Interviewer: A proline on one of the target's helices sits at the heart of this site, ringed by nonpolar binder side chains. The target is nicotinamide-nucleotide adenylyltransferase from Archaeoglobus fulgidus.

Its sequence is: MRAFFVGRFQPYHLGHHEVVKNVLQKVDELIIGIGSAQESHSLENPFTAGERVLMIDRAVDEIKRELGIDKKVYIIPLEDIYRNSLWVAHVCSMVPPFDVVYTNNPLVYRLFKEAGFKVMHTKMYNRNEYHGTEIRRKMLEGEDWEKYVPESVAEIIKEIDGIKRLRDISGRDF

The starting minibinder, of 82 residues, is: MKYKDPFTLVEMLEDLADKFLKEKEGITDEEFSKVDDKTLAELAKKFLDYAKEQGMGKYFEEMLFTEEGMLLFMSFKREELQ

Predicted starting complex, target first:
């Protein structure tokens, strides 16, 4: 059984990590779609699709080691097509076939459900702690953001000087 | 512009729903997590009107901006607080 899970991952955080860990225990293979792949170097979308692929790849390696599993994970950038009613067909053209969609996004849920897919709601019990907007605000303002992402993701963000990138984009004195 | 990707659009709705529940309805997260389905449907209808008043009207062509769509949105929000 192959599952599909999609997010922006700006950045991949512990909320996403818990979902991926849980889904990998239920399915044989996982497709992780990176939404809005064309966006980078903005306050809302600081990281490139390639940087996000690396973050997710390293985070998945952590899960595989932790759980002692060797399941295939596809990581596929998906650009916006600026028409949500056509988005499911676009996804299906870009990724391997899949049997089930996991999402906590009600618009994604509805789009796939109306297209006739099996869709599962993924719960995120600590969702107020794991919110991309709040994590990016912490990065910008010098607050402790590292505890909200996997260790490997924090390392990548530091290696690419991601905090400086975000601050430079903001135009604020730090 | 009329288009927002599904992730940004839902984030905007989540922020707006937090404001709606706290400031307009006076409902805490704990209280909201326990509302029955009838109350949830009433809140979803009110929230749709509230979202229109708060400037989300340019996105009302998206399928989430119906009573059914808002009920789904509010159902996910309630479930994730349980």
């Amino acid at each position: 059984m192959r599952a599909f899970f999609v997010g922006r991952f700006q950045p991949y955080h512990l909320g996403h990590h818990e979902v991926v860990k849980n889904v990998l225990q239920k399915v044989d293979e996982l497709i992780i779609g990176i939404g809005s792949a064309q966006e980078s170097h903005s306050l809302e979308n600081p990281f490139t699709a390639g940087e996000r692929v690396l973050m997710i790849d390293r985070a998945v390696d952590e899960i595989k080691r932790e759980l002692g599993i060797d399941k295939k994970v596809y990581i596929i950038p998906l650009e916006d097509i600026y028409r949500n009613s056509l988005w499911v067909a676009h996804v299906c053209s870009m990724v391997p076939p899949f049997d089930v969609v996991y999402t906590n996004n009600p618009l994604v849920y509805r789009l796939f459900k109306e297209a006739g897919f099996k869709v599962m709601h993924t719960k995120m019990y600590n969702r107020n702690e794991y919110h991309g907007t709040e994590i990016r605000r912490k990065m910008l303002e010098g607050e402790d953001w590292e505890k909200y992402v996997p260790e490997s993701v924090a390392e990548i963000i530091k290696e690419i000087d991601g905090i400086k990138r975000l601050r430079d984009i903001s135009g604020r004195d730090f | 512009m009329k288009y927002k990707d599904p992730f940004t659009l839902v984030e905007m709705l989540e922020d707006l729903a937090d404001k709606f529940l706290k400031e307009k309805e006076g409902i805490t997260d704990e209280e909201f997590s326990k509302v029955d389905d009838k109350t949830l449907a009433e809140l979803a209808k009110k929230f749709l009107d509230y979202a229109k008043e708060q400037g989300m009207g340019k996105y009302f062509e998206e399928m989430l901006f119906t009573e059914e769509g808002m009920l789904l949105f509010m159902s996910f929000k309630r479930e994730e607080l349980q």

How much is known about this pair?

Designer: Every structure and outcome here is a computed prediction, plausible but untested by experiment. Each trial mutates the best design so far, the parent sequence, and is compared with it.

Interviewer: The first trial takes binder Phe76 to Ile. What does that ring touch?

Designer: From helix 4, it lies against that proline, target Pro106, along with Asn104, Asn105, Tyr109 and His121. The mutant is predicted to bind far more weakly, and has no reliable placement on the target. A smaller, branched side chain probably cannot cover so broad a patch.

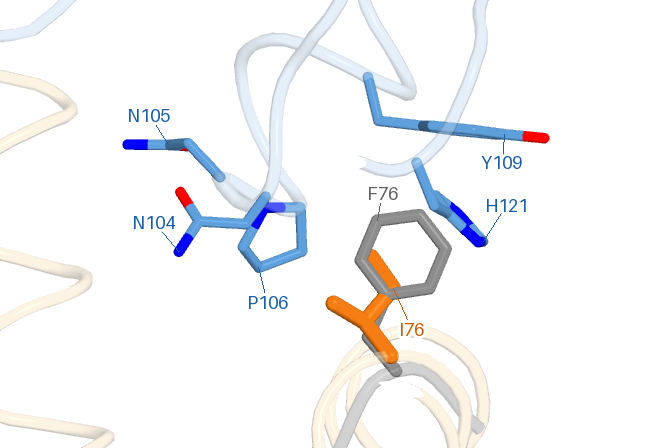
Phe76 to Ile near target Pro106, Tyr109 and His121, with the old side chain gray, the new one orange and target residues blue. Only one of the repeated predictions is pictured each time, with dashes for its possible hydrogen bonds; some don't hold up in repeat predictions, and the text doesn't count them.

Interviewer: What about binder Tyr3 to Leu with Glu62 to His?

Designer: Both are in loops. Tyr3 rests on target Asp80 and Tyr82, while Glu62 has no lasting contact. Predicted affinity decreases sharply, and the binding geometry becomes uncertain. Losing the aromatic ring may matter, but the two mutations can't be separated.

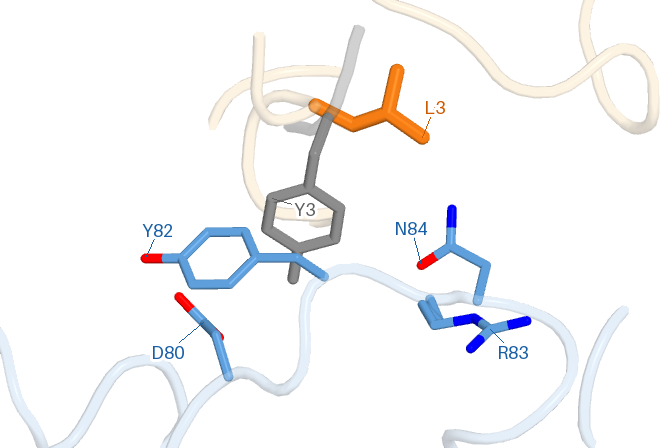
Tyr3 to Leu beside target Asp80 and Tyr82.

Interviewer: And binder Met63 to Phe with Glu79 to Arg?

Designer: Met63, in a loop, touches target Leu107, Arg110 and Leu111. Glu79, on helix 4, hydrogen-bonds to target His121 and touches Lys123. The pair ranks worse. Phe63 reaches only Arg110, and Arg79 keeps the hydrogen bond but leaves Lys123. A rigid ring may fit less well than flexible methionine, or the new positive charge may be unwelcome beside a lysine.

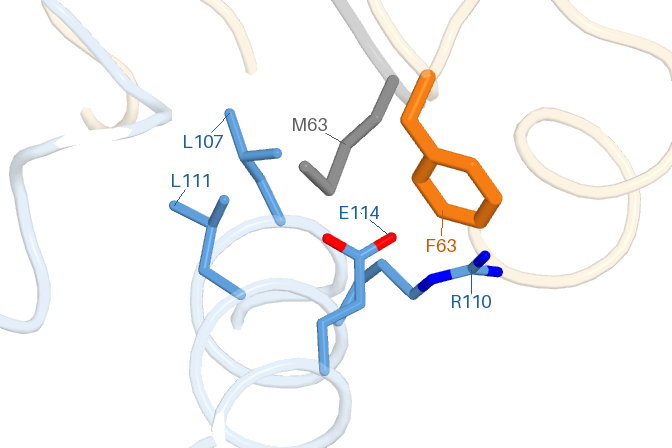
Met63 to Phe near target Leu107, Arg110 and Leu111.

Interviewer: Suppose binder Met63 goes to Tyr, and Glu80 to Tyr.

Designer: Met63 starts on the same patch, while Glu80, on helix 4, hydrogen-bonds to target His121 and leans on Arg127. This is predicted to diminish binding. Tyr63 keeps methionine's partners and adds target Glu114, while Tyr80 stays against Arg127 but loses the hydrogen bond. That loss may outweigh the extra packing, though either mutation could be responsible.

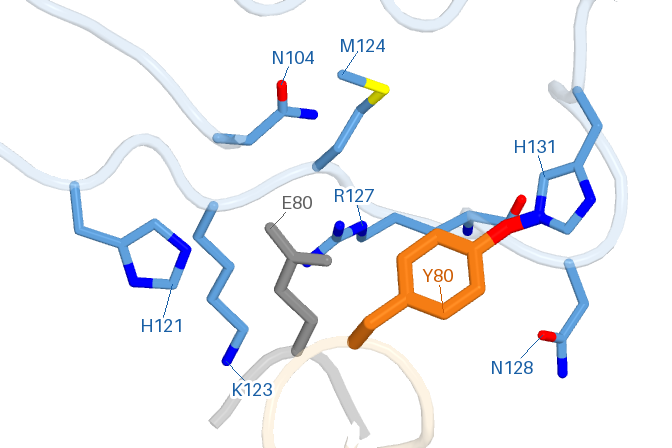
Glu80 to Tyr near target His121, Lys123 and Arg127.

Interviewer: How does binder Phe76 to Ile fare alongside Gln82 to Val?

Designer: Phe76 covers the patch around target Pro106, and Gln82, at the chain's end, has no regular partner. The variant ranks far worse, with no dependable docking. Since Ile76 does that alone, the missing ring is the likely cause.

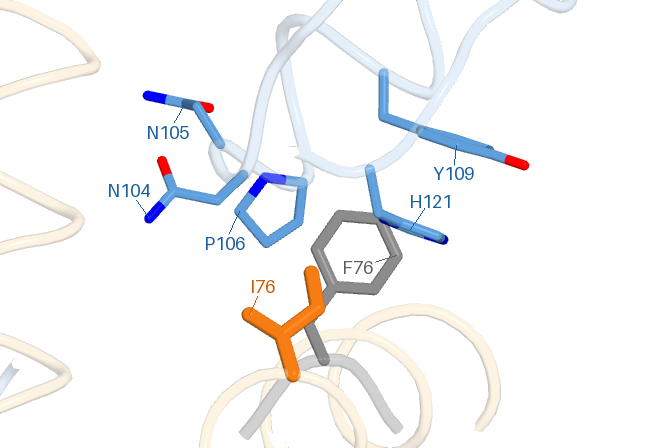
Phe76 to Ile among target Asn104, Asn105, Pro106, Tyr109 and His121.

Interviewer: What happens with binder Asp5 to Asn?

Designer: This loop aspartate sits near target Asp80, a like charge. The mutation is predicted to be harmful. Asn5 settles against Asp80, but binder Tyr3 loses that residue and binder Pro6 loses target Asn84. Relieving the repulsion seems to come at the cost of neighboring contacts.

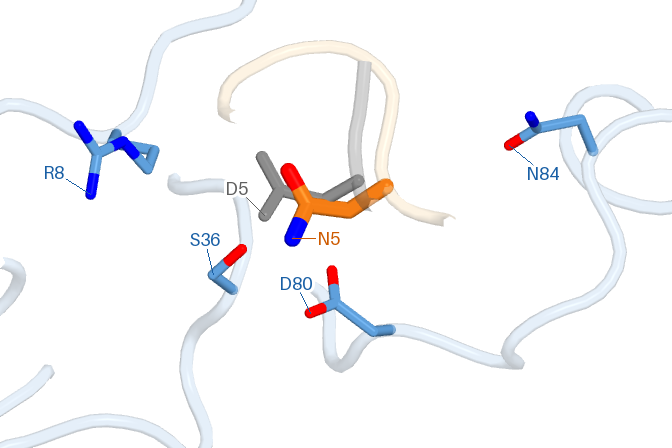
Asp5 to Asn near target Arg8, Asp80 and Asn84.

Interviewer: Next come binder Phe7 to Glu and Leu72 to Ile.

Designer: Phe7, on helix 1, contacts target Val6, Gly7, Arg8 and Val108. Leu72, on helix 4, contacts Pro106 and Tyr109. This design is predicted to bind more tightly, and both mutations enter the parent sequence. Glu7 forms a salt bridge with Arg8 and a hydrogen bond to its backbone, while Ile72 touches Pro106 and Arg110. Elsewhere, binder Glu61 gains a salt bridge to target Arg83, and binder Tyr3 loses its packing. A carboxylate plausibly suits Arg8 better than a ring does, but neither mutation is tested alone.

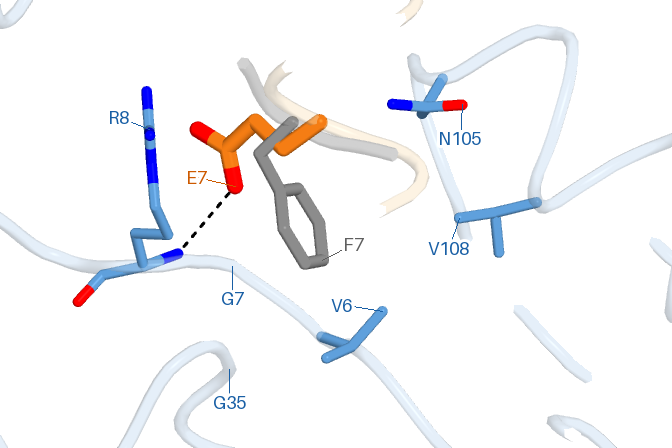
Phe7 to Glu beside target Val6, Gly7, Arg8 and Val108.

Interviewer: From there, what of binder Leu64 to Ser with Glu80 to Met?

Designer: Loop residue Leu64 now nestles against target Leu107 and Leu111, with a backbone hydrogen bond to Arg110. Glu80 forms a salt bridge with target Arg127. Predicted affinity decreases greatly, and no clear complex emerges. Giving up nonpolar packing, a charge pair or both could explain it.

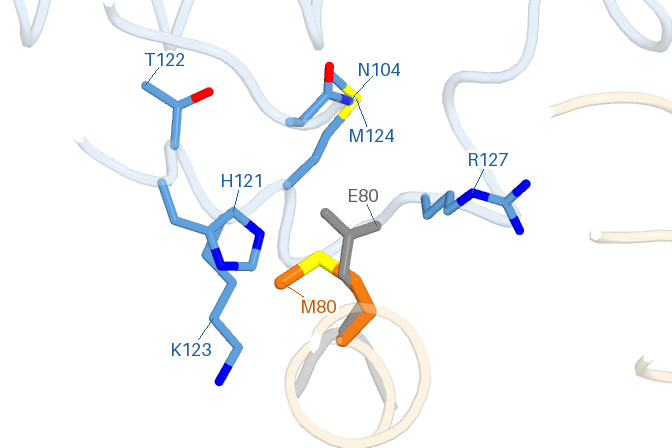
Glu80 to Met, overlaid on the parent's pose, near target His121 and Arg127.

Interviewer: And binder Thr66 to Asp?

Designer: Thr66, in a loop, hydrogen-bonds to target Arg110. The swap is predicted to be very harmful, leaving the binder's position unresolved. An acid beside an arginine looks attractive, so the contacts don't explain this result.

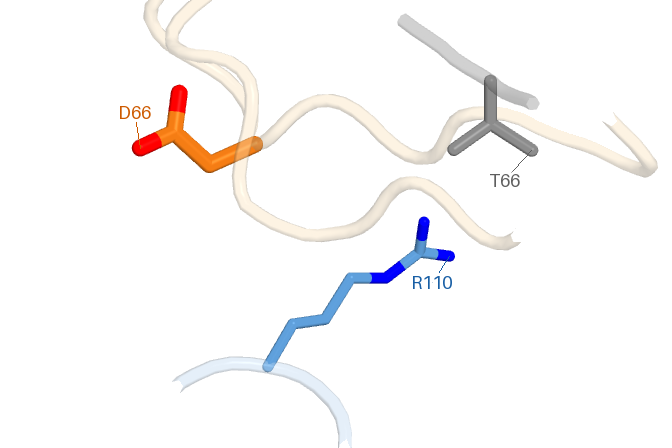
Thr66 to Asp, overlaid on the parent's pose, beside target Arg110.

Interviewer: What does binder Glu80 to Asp do?

Designer: It shortens the side chain that pairs with target Arg127. The design ranks far worse and cannot be placed with confidence. In this parent sequence, the extra reach of glutamate may matter.

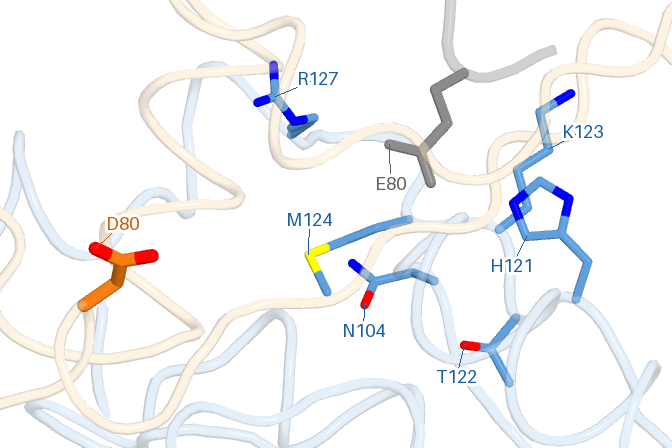
Glu80 to Asp, overlaid on the parent's pose, near target His121, Lys123 and Arg127.

Interviewer: How about binder Glu11 to Asp with Thr66 to Asp?

Designer: Glu11, on helix 1, makes a salt bridge with target Arg8, and Thr66 bonds to Arg110. Together the mutations are predicted to diminish binding severely, with no settled arrangement. Asp66 does as much alone, so this says little about Asp11.

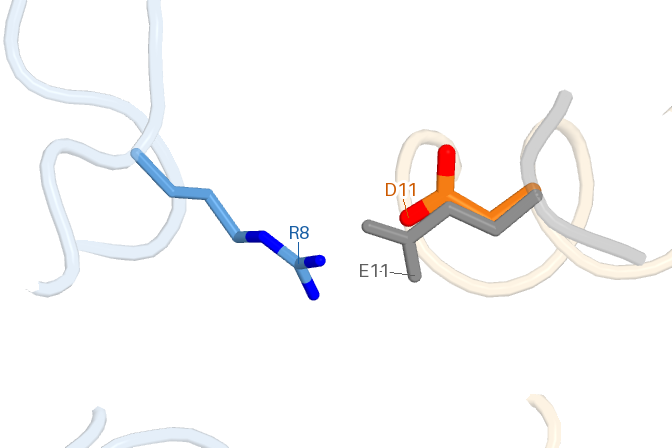
Glu11 to Asp, overlaid on the parent's pose, beside target Arg8.

Interviewer: And binder Gly57 to Ile with Thr66 to Asp?

Designer: Gly57 is a loop residue with no persistent target contact, and Thr66 again starts on Arg110. This variant is predicted to bind much more weakly, and its docking is uncertain. Every variant carrying Asp66 behaves this way, making it the likelier cause.

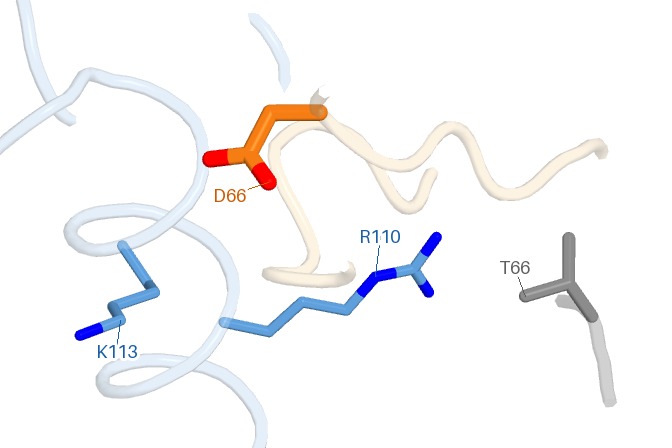
Thr66 to Asp, overlaid on the parent's pose, near target Arg110 and Lys113.

Interviewer: What about binder Asp5 to Glu with Glu61 to Lys?

Designer: Asp5 remains near target Asp80. Glu61, in a loop, pairs with target Arg83 and hydrogen-bonds to the backbones of Asn84 and Ser85 and to the serine's side chain. Predicted affinity decreases steeply, and there is no trustworthy pose. Lysine would be expected to repel Arg83 and cannot accept those bonds, though Glu5 may contribute.

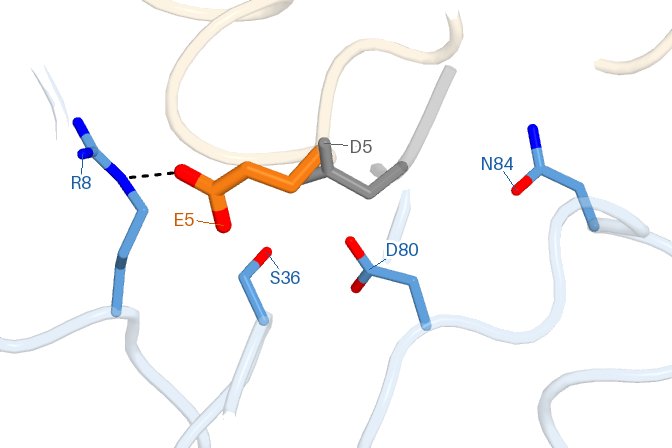
Asp5 to Glu near target Arg8, Ser36, Asp80 and Asn84.

Interviewer: Then take binder Glu61 to Asn with Leu64 to Glu.

Designer: Glu61 holds that same stretch around target Arg83, and Leu64 lies on target Leu107 and Leu111. The combination ranks far worse, with no well-defined complex. It removes a charge from a polar site and adds one to a greasy site, and either could be costly.

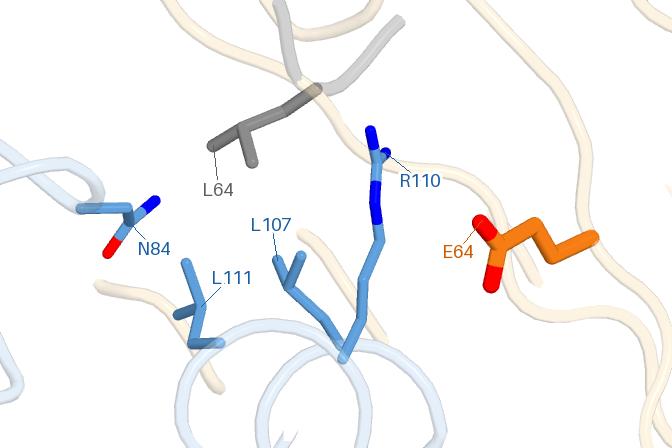
Leu64 to Glu, overlaid on the parent's pose, near target Leu107, Arg110 and Leu111.

Interviewer: What does binder Glu11 to Asp do by itself?

Designer: It trims the helix 1 glutamate that shares target Arg8 with Glu7. The mutation is predicted to be helpful and joins the parent sequence. Asp11 only grazes target Arg8 and His131, and binder Glu80 loses its salt bridge to Arg127, so the contacts offer no clear reason. Its earlier pairing with Asp66 evidently hides the benefit.

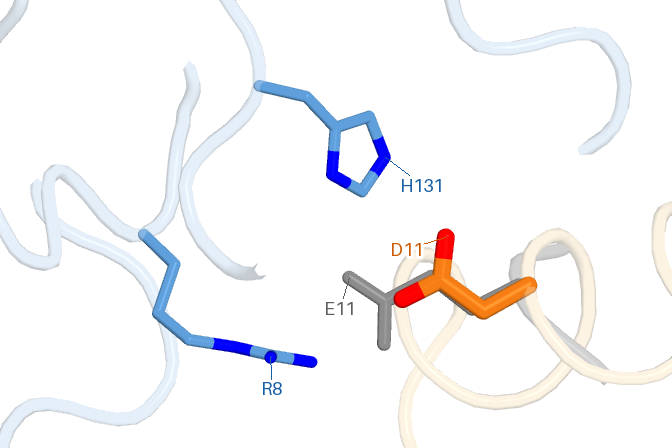
Glu11 to Asp near target Arg8 and His131.

Interviewer: And binder Gly69 to Phe with Glu80 to Asp?

Designer: Both are on helix 4. Gly69 just brushes target Arg110, while Glu80 now hydrogen-bonds to His121 and touches Lys123. The pair is predicted to boost binding, and both are kept. Phe69 spreads over target Pro106, Leu107 and Arg110, and binder Asp80 retains the His121 bond. Binder Asp11 gains a hydrogen bond to target His131, although Leu64 loses its backbone bond to Arg110.

The ring plausibly fills space that glycine leaves empty. Aspartate at 80, harmful earlier, may be tolerated because the Arg127 salt bridge is already gone. Neither mutation is isolated in this background.

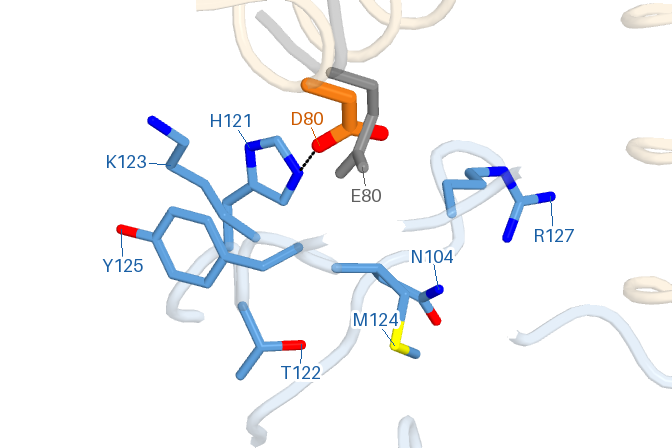
Glu80 to Asp near target His121, Lys123 and Arg127.

Interviewer: Which design comes out best overall?

Designer: The one combining Phe7 to Glu, Glu11 to Asp, Gly69 to Phe, Leu72 to Ile and Glu80 to Asp. It ranks far better than the start, with a confidently predicted interface.

Its sequence is: MKYKDPETLVDMLEDLADKFLKEKEGITDEEFSKVDDKTLAELAKKFLDYAKEQGMGKYFEEMLFTEEFMLIFMSFKREDLQ

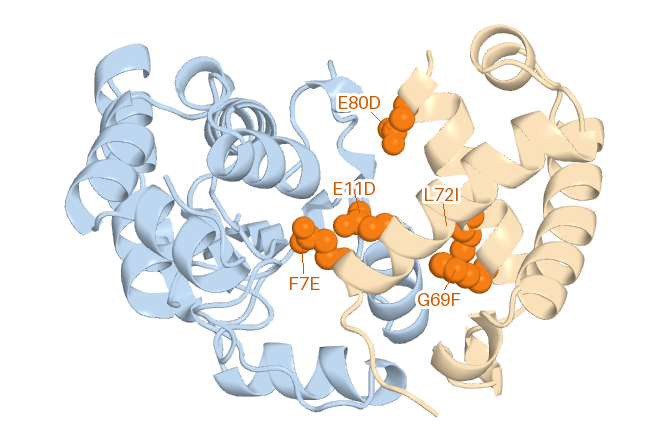
The whole final complex, with the target pale blue, the binder pale orange and side chains that differ from the start as orange spheres.

Interviewer: So what does this target want from a binder?

Designer: The predictions favor a nonpolar core over target Pro106, Leu107 and Tyr109. Binder Phe76 supplies a broad aromatic face, joined by Phe69, Ile72, Phe73, Pro6 and Val10, with Leu64 extending the cover to target Leu111.

Around that core, they favor well-placed acids on the binder: Glu7 at target Arg8, Glu61 at Arg83 through Ser85, Asp11 and Glu14 at Arg127, and Glu79 and Asp80 at His121. The preferred length at binder position 80 appears to depend on the surrounding sequence.

They disfavor Ile at binder position 76, Asp at 66 and Asn at 5. With less certainty, because these mutations come in pairs, they also argue against polar residues at 64, aromatic rings at 63, Leu at 3, and removing the acid at 61, 79 or 80.